A glutamate on a helix of the target, an NYN domain-containing protein from Suessiales, takes hydrogen bonds from both the backbone and a side chain of an antibody loop. That loop is CDR-H3 of our starting Fv. Every structure and outcome described here is predicted by computation, and none has been measured.

Target: MAKRCTLLMDSDVHGPPSWPVALEVVRSEGSLVSASIFIAEGTGFTMDTDWGKRLQELGIEPKVVPAKEASIELCAEAMRLVMEEDVNVVCLAVKEDDFATLSQKLRTAGNTAGKQFSILEIGSLGDS

Starting Fv: VH: EVQLVESGGGLVQPGGSLRLSCAASGFNLEYIAMHWVRQAPGKGLEWVAYIFPYQGKTSYADSVKGRFTISADTSKNTAYLQMNSLRAEDTAVYYCARSSRLYKGALDYWGQGTLVTVSS VL: DIQMTQSPSSLSASVGDRVTITCRASQSISDYLAWYQQKPGKAPKLLIYSATDLESGVPSRFSGSRSGTDFTLTISSLQPEDFATYYCQQFDKSTGTATFGQGTKVEIK

Predicted starting complex, target first:
Amino acid sequence: MAKRCTLLMDSDVHGPPSWPVALEVVRSEGSLVSASIFIAEGTGFTMDTDWGKRLQELGIEPKVVPAKEASIELCAEAMRLVMEEDVNVVCLAVKEDDFATLSQKLRTAGNTAGKQFSILEIGSLGDS
Amino acid sequence: EVQLVESGGGLVQPGGSLRLSCAASGFNLEYIAMHWVRQAPGKGLEWVAYIFPYQGKTSYADSVKGRFTISADTSKNTAYLQMNSLRAEDTAVYYCARSSRLYKGALDYWGQGTLVTVSS
Amino acid sequence: DIQMTQSPSSLSASVGDRVTITCRASQSISDYLAWYQQKPGKAPKLLIYSATDLESGVPSRFSGSRSGTDFTLTISSLQPEDFATYYCQQFDKSTGTATFGQGTKVEIK
């Protein structure tokens, strides 16, 4: 099977300097199907901000979500990509403490849907 | 497409030095682990050295520590193995090979190898 | 230092046979184990990564399994192109080091 990868980032962990690195790491695994970053409402983010311009340059889709719902929305998007876009590698750039919880939720959802995919932690490349 | 091309092998006397190169294309070497693996004639595979350029991490097999140095020039997308104080038992085909994070140290792409012969 | 004990060192088999090759790690290595095939004069080719995952383009007759520190490569029905030497390899992410097994030569009977 060809590796079809998605990158899902939590804006709380990775700022603009780490975005190109995360993309390159994911591209080293296979074809990049999509890249998204989950941004909390009320942060002042718009497409006209420095972040918005940088995300557009890099091809990373911003997803503005309620602050308490980032994990739910991330899992929903991951499963959509697995089911609808044939993604088979889900790359997570999230807080270290959140990775274990999100991985477990995604494995459970994948088992329920009869889908196999790999989950790759990106945050460990960002610890320097 | 990913390609790795080794060069720099040849005949050298014991105690001599040689520098191997591994030119990489189709990926950015900075974010990929690169390994050297050798195989003496008629023998098995022996891991030699590792570099992960982004974090500046390197490691070596005990058999080559203090004599060999692995390095990378990310601007040229090339890894190197500087081999000093060469011995007859260093005679081997030397492969460079890469590993991405998903593969957990498995070597998904290999070069064709370059022969190093250490003979008096 | 993590040692990999691979067995057997050689075996003879016929086309259609089921072949198993084992590697044992001297300590826990989780699933950081790979299997390679090598033919004379060629670089090794990755077959299995993460102990059980089949590399892209590798025939489904190859499979990997794990029980604790014991790892097995299985060829369910040996084909003429499968006569080769096979290696296991572990990676220790804590030290950045690796070790290969001694190899298993699979020969035509």

Numbering runs sequentially along each chain. Binder residues carry VH or VL, and residues without a chain label belong to the target. The glutamate is Glu29, held by VH Ser100 and the backbone of VH Arg101 and VH Leu102. Along the same helix, VH Tyr54 rests on Val21, VH Tyr31 on Glu24 and VH Ile32 on Ser28. Each variant is compared with the parent, the best design up to that point.

VH Y54D, R98N and R101T together score far below the parent. In the parent, VH Tyr54 covers Val21 and Leu125, VH Arg98 hydrogen-bonds to the Ser28 backbone, and VH Arg101 lies against Leu120 and Leu125. Shorter, polar side chains probably cannot do this work, but the variant has no reliable pose, and no single mutation can be blamed.

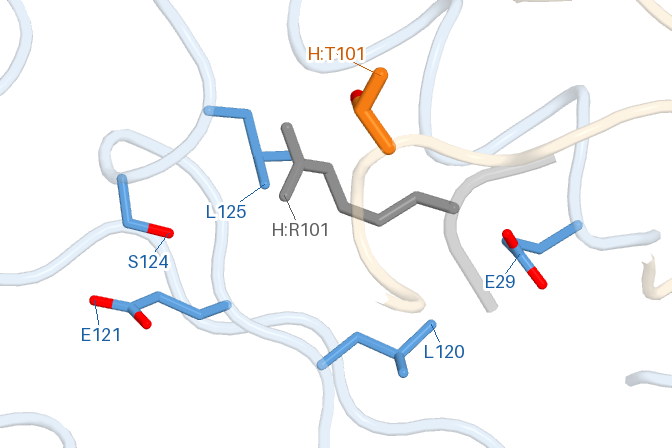
VH R101T near Glu29, Leu120 and Leu125, with the old side chain gray, the new one orange and target residues blue. Only one of the repeated predictions is pictured each time, with dashes for its possible hydrogen bonds; some don't hold up in repeat predictions, and the text doesn't count them.

Combining VH Y31F, R98S and R101S also scores far below the parent. The ring over Glu24 loses only its hydroxyl, whereas the serines give up the length and charge of both arginines. That larger change is the likelier cause, though the complex is too uncertain to tell.

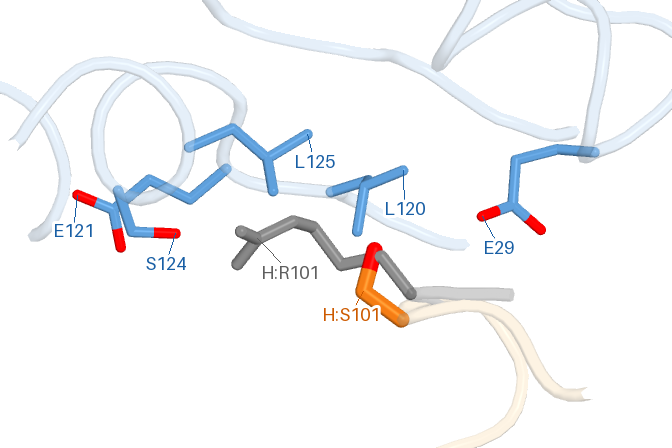
VH R101S, overlaid on the parent's pose, with Glu29, Leu120 and Leu125.

The single framework mutation VL Y49N scores far below the parent. The tyrosine hydrogen-bonds to Lys3, and with asparagine no convincing pose emerges. Asparagine is also polar, so the missing property may be reach or ring surface.

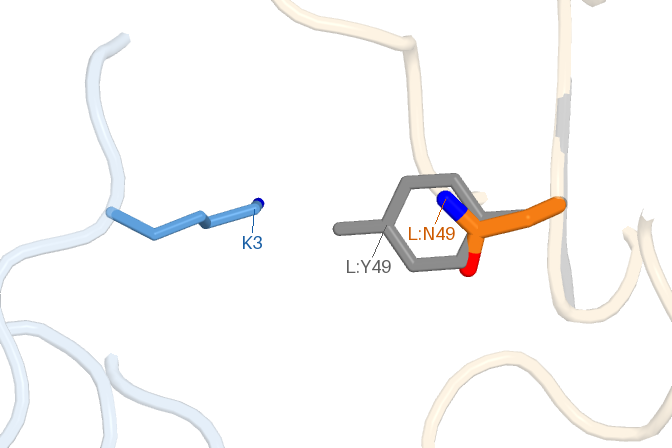
VL Y49N beside Lys3, overlaid on the parent's pose.

With VH Y31W and L102N, the design scores far below the parent and its placement becomes uncertain. A bulkier ring replaces the one on Glu24, and a polar amide replaces the leucine lying against Glu29. Either could disturb the fit along the helix.

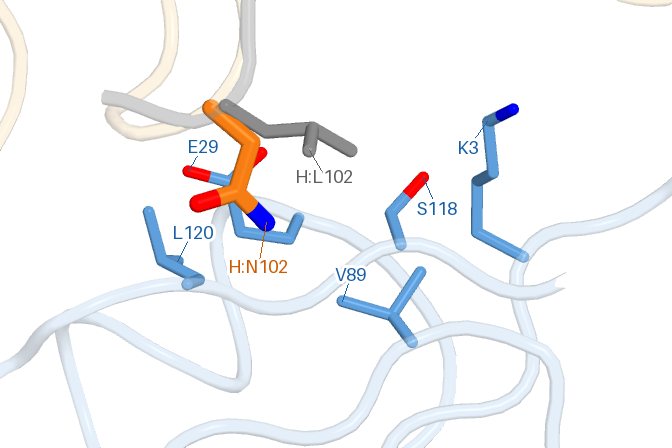
VH L102N, overlaid on the parent's pose, near Lys3, Glu29 and Leu120.

The variant with VH Q55I, R98V and S100T scores far below the parent, again without a dependable pose. Valine cannot make the arginine's hydrogen bond to the Ser28 backbone. Threonine keeps a hydroxyl for Glu29 but adds a methyl, and isoleucine replaces a glutamine that only grazes Leu125. Their effects cannot be separated.

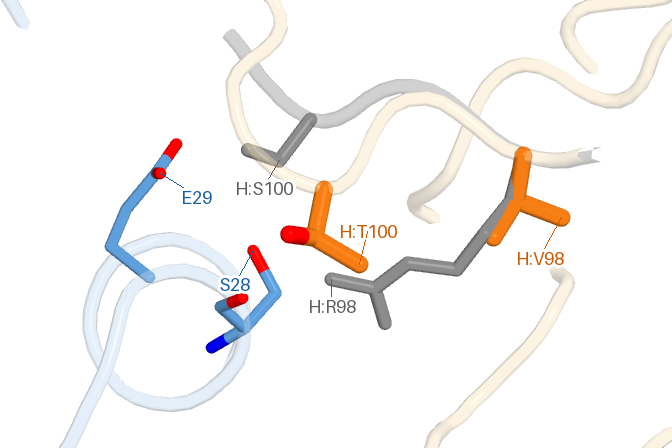
VH S100T and R98V, overlaid on the parent's pose, with Ser28 and Glu29.

VH Q55N scores above the parent and is carried forward. This CDR-H2 side chain keeps its amide, loses one methylene, and now brushes Gly126 as well as Leu125. The shorter amide may sit more easily beside this target loop, but such light contacts do not really explain the gain.

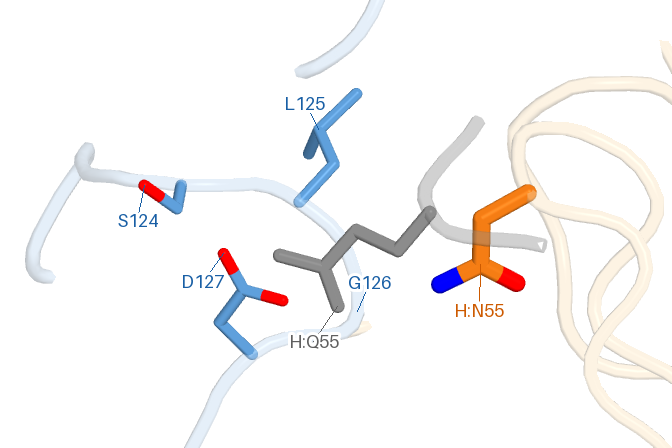
VH Q55N beside the target loop from Ser124 to Asp127.

On this new parent, VH L102M scores far below. The leucine sits against Lys3 and Glu29 while its backbone hydrogen-bonds to Glu29. Methionine is similarly nonpolar but longer and unbranched, and gives no trustworthy pose. With these neighbors in the loop, shape seems to matter.

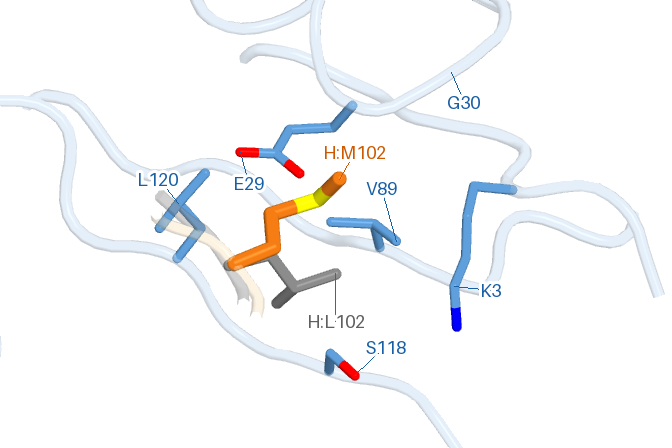
VH L102M, overlaid on the parent's pose, near Lys3, Glu29 and Leu120.

VH F52D, in CDR-H2, scores far below the parent and leaves the pose unresolved. The phenylalanine leans on Leu125. As long as this position faces the leucine, a small charged group is presumably a poor substitute for a hydrophobic ring.

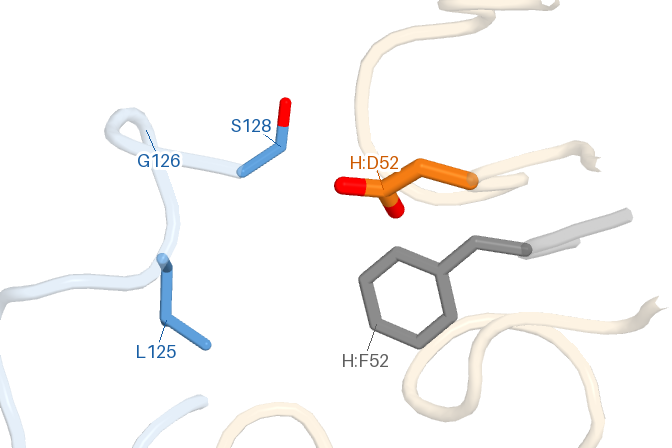
VH F52D with Leu125, Gly126 and Ser128.

VL S56G scores level with the parent and is not kept. The CDR-L2 serine hydrogen-bonds to the Met1 backbone, whereas glycine only skims that residue. VH Phe52 also loses its packing on Leu125, so neither contact appears essential in itself.

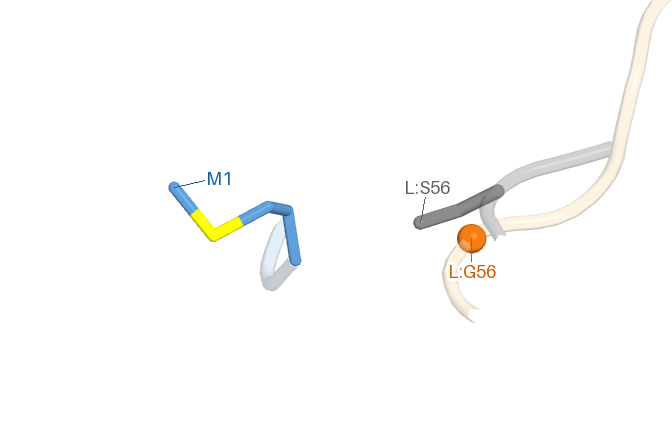
VL S56G beside Met1.

Pairing VH Y54S with Y103W gives a variant that scores far below the parent. Serine removes the ring over Val21 and Leu125, while tryptophan enlarges the one against Lys3. Lost packing and crowding are both plausible, and there is no reliable model to decide between them.

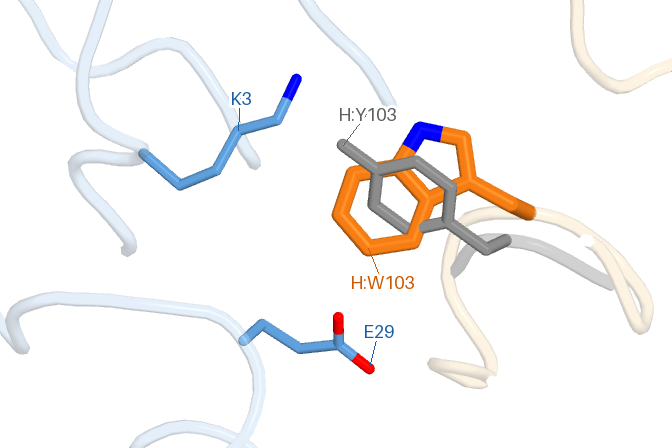
VH Y103W, overlaid on the parent's pose, with Lys3 and Glu29.

VH N28T, R98L and R101K score far below the parent, with no settled pose. In this parent, VH Asn28 and VH Arg98 only brush the helix, but VH Arg101 rests on Leu120 and hydrogen-bonds to the backbones of Glu121 and Ser124. Lysine keeps the charge without arginine's broad array of donors. That may matter, although the mutation is not tested alone.

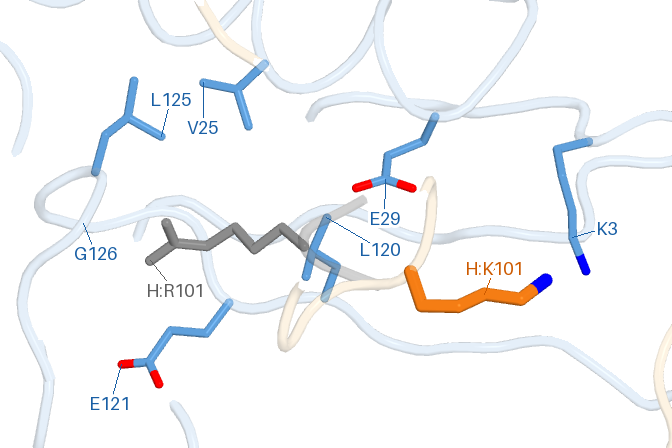
VH R101K, overlaid on the parent's pose, near Glu29, Leu120, Glu121 and Leu125.

VH L102M with Y103R scores above the parent, and both mutations are kept. The pose shifts. Where leucine lay on Lys3 and Glu29, VH Met102 reaches between helix and strands to contact Val25, Glu29, Cys91, Leu120, Glu121 and Ile122. VH Arg103 trades the tyrosine's packing on Lys3 for a salt bridge with Glu29, though it sits near the like charge of Lys3.

Elsewhere, VH Phe27 and VH Arg98 engage Ser28, and VH Arg101 meets Val25. VH Phe52 and VH Tyr54 leave Leu125, and VH Ser100 releases Glu29. Since the methionine alone scored far lower, the arginine makes the difference in its presence, perhaps by favoring a pose that buries it.

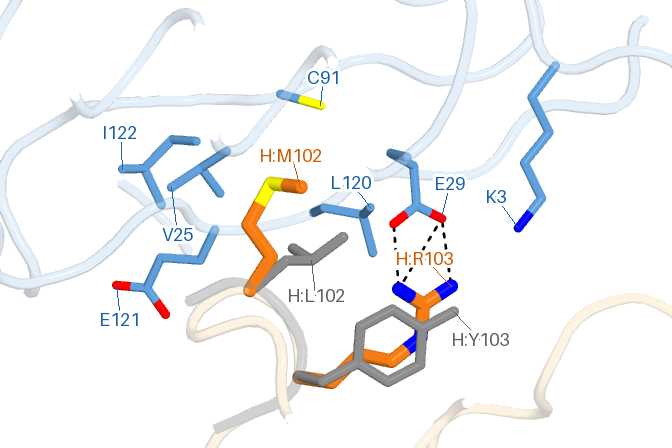
VH L102M and Y103R, with the old binder overlaid on the new pose, among Lys3, Val25, Glu29, Cys91, Leu120 and Ile122.

VH Y54V scores below this parent. The tyrosine still lies on Val21, while valine makes no lasting contact with the target. In this setting, the smaller side chain apparently cannot span the gap.

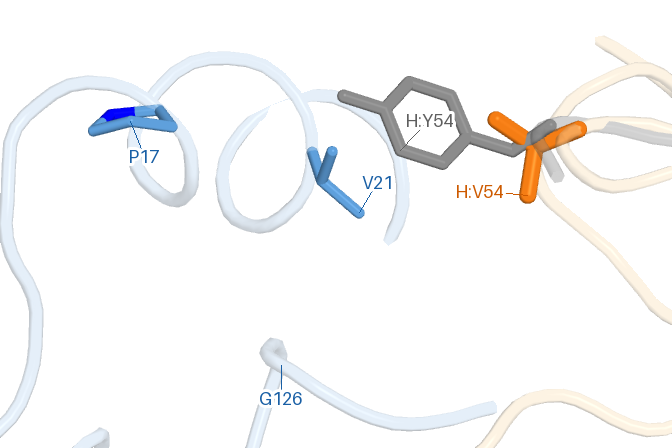
VH Y54V with Pro17, Val21 and Gly126.

In CDR-H1, VH N28S scores below the parent. Asparagine and serine both merely graze Glu24, so the local contacts offer no explanation. Farther away, VL Glu55 gains a salt bridge with Lys3 and VH Arg101 loses its packing on Val25, which may be an unfavorable trade.

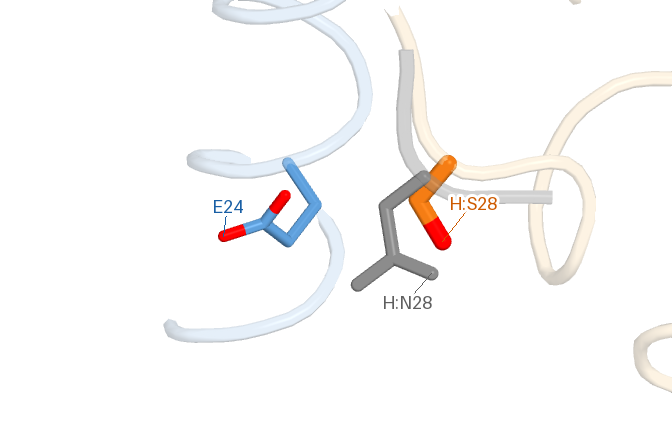
VH N28S beside Glu24.

VH A33P, F52D and Y54V together score far above the parent and are all kept. VH Val54 now sits against Gly126 as well as Val21. VH Asp52 lightly touches Gly126, replacing a phenylalanine that had already left Leu125, which may be why the charge is now tolerated. VH Pro33, like the alanine before it, has no stable target contact.

Nearby, VH Ile32 gains packing on Val25, and VH Arg101 forms a backbone-to-backbone hydrogen bond with Gly123. A stiffer CDR-H1 and a less bulky CDR-H2 may let the binder settle closer. The credit belongs to the combination, since two of these mutations scored lower alone and the proline is never isolated.

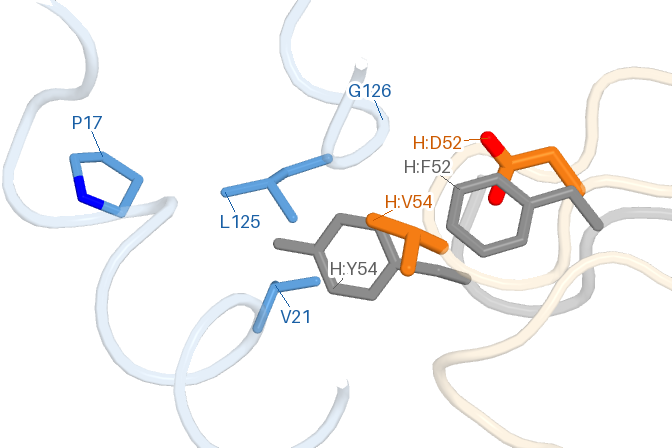
VH Y54V and F52D with Pro17, Val21, Leu125 and Gly126.

This variant is the best overall and scores far above the start, with a confidently predicted interface. It carries VH A33P, F52D, Y54V, Q55N, L102M and Y103R, with VL unchanged.

Final Fv: VH: EVQLVESGGGLVQPGGSLRLSCAASGFNLEYIPMHWVRQAPGKGLEWVAYIDPVNGKTSYADSVKGRFTISADTSKNTAYLQMNSLRAEDTAVYYCARSSRMRKGALDYWGQGTLVTVSS VL: DIQMTQSPSSLSASVGDRVTITCRASQSISDYLAWYQQKPGKAPKLLIYSATDLESGVPSRFSGSRSGTDFTLTISSLQPEDFATYYCQQFDKSTGTATFGQGTKVEIK

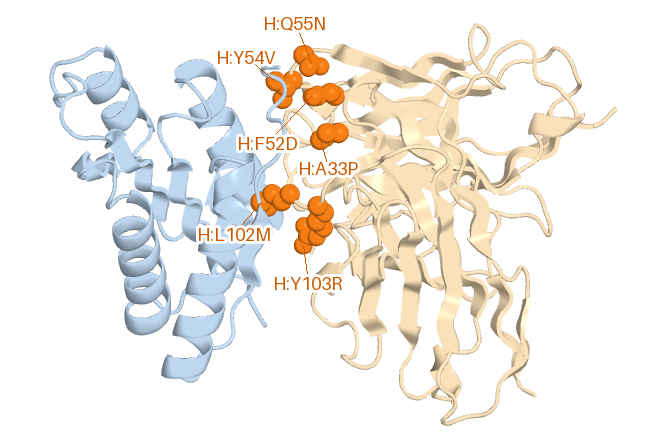
The final complex, with the target pale blue, the binder pale orange and side chains that differ from the start as orange spheres.

Against this target, the predictions favor an interface centered on CDR-H3. A flexible hydrophobic side chain at VH 102 fills the patch around Val25, Cys91, Leu120 and Ile122, accompanied by an arginine at VH 103 that pairs with Glu29. Arginines at VH 98 and VH 101 hydrogen-bond to the target backbone, and VH Lys104 pairs with Glu121. VH Phe27, VH Tyr31 and VH Ile32 cover the helix with aromatic and aliphatic surface, while VL Tyr49 rests on Leu120. Near Gly126, the models prefer a short amide at VH 55 and, alongside VH Pro33 and VH Asp52, a compact valine at VH 54.

The predictions disfavor shrinking VL Tyr49 to asparagine, or making VH L102M, F52D or Y54V without their partners. They also argue against replacing VH Arg98 or VH Arg101, although those changes appear only in combinations. At this site, the favored side chain depends on its neighbors and on the pose they produce together.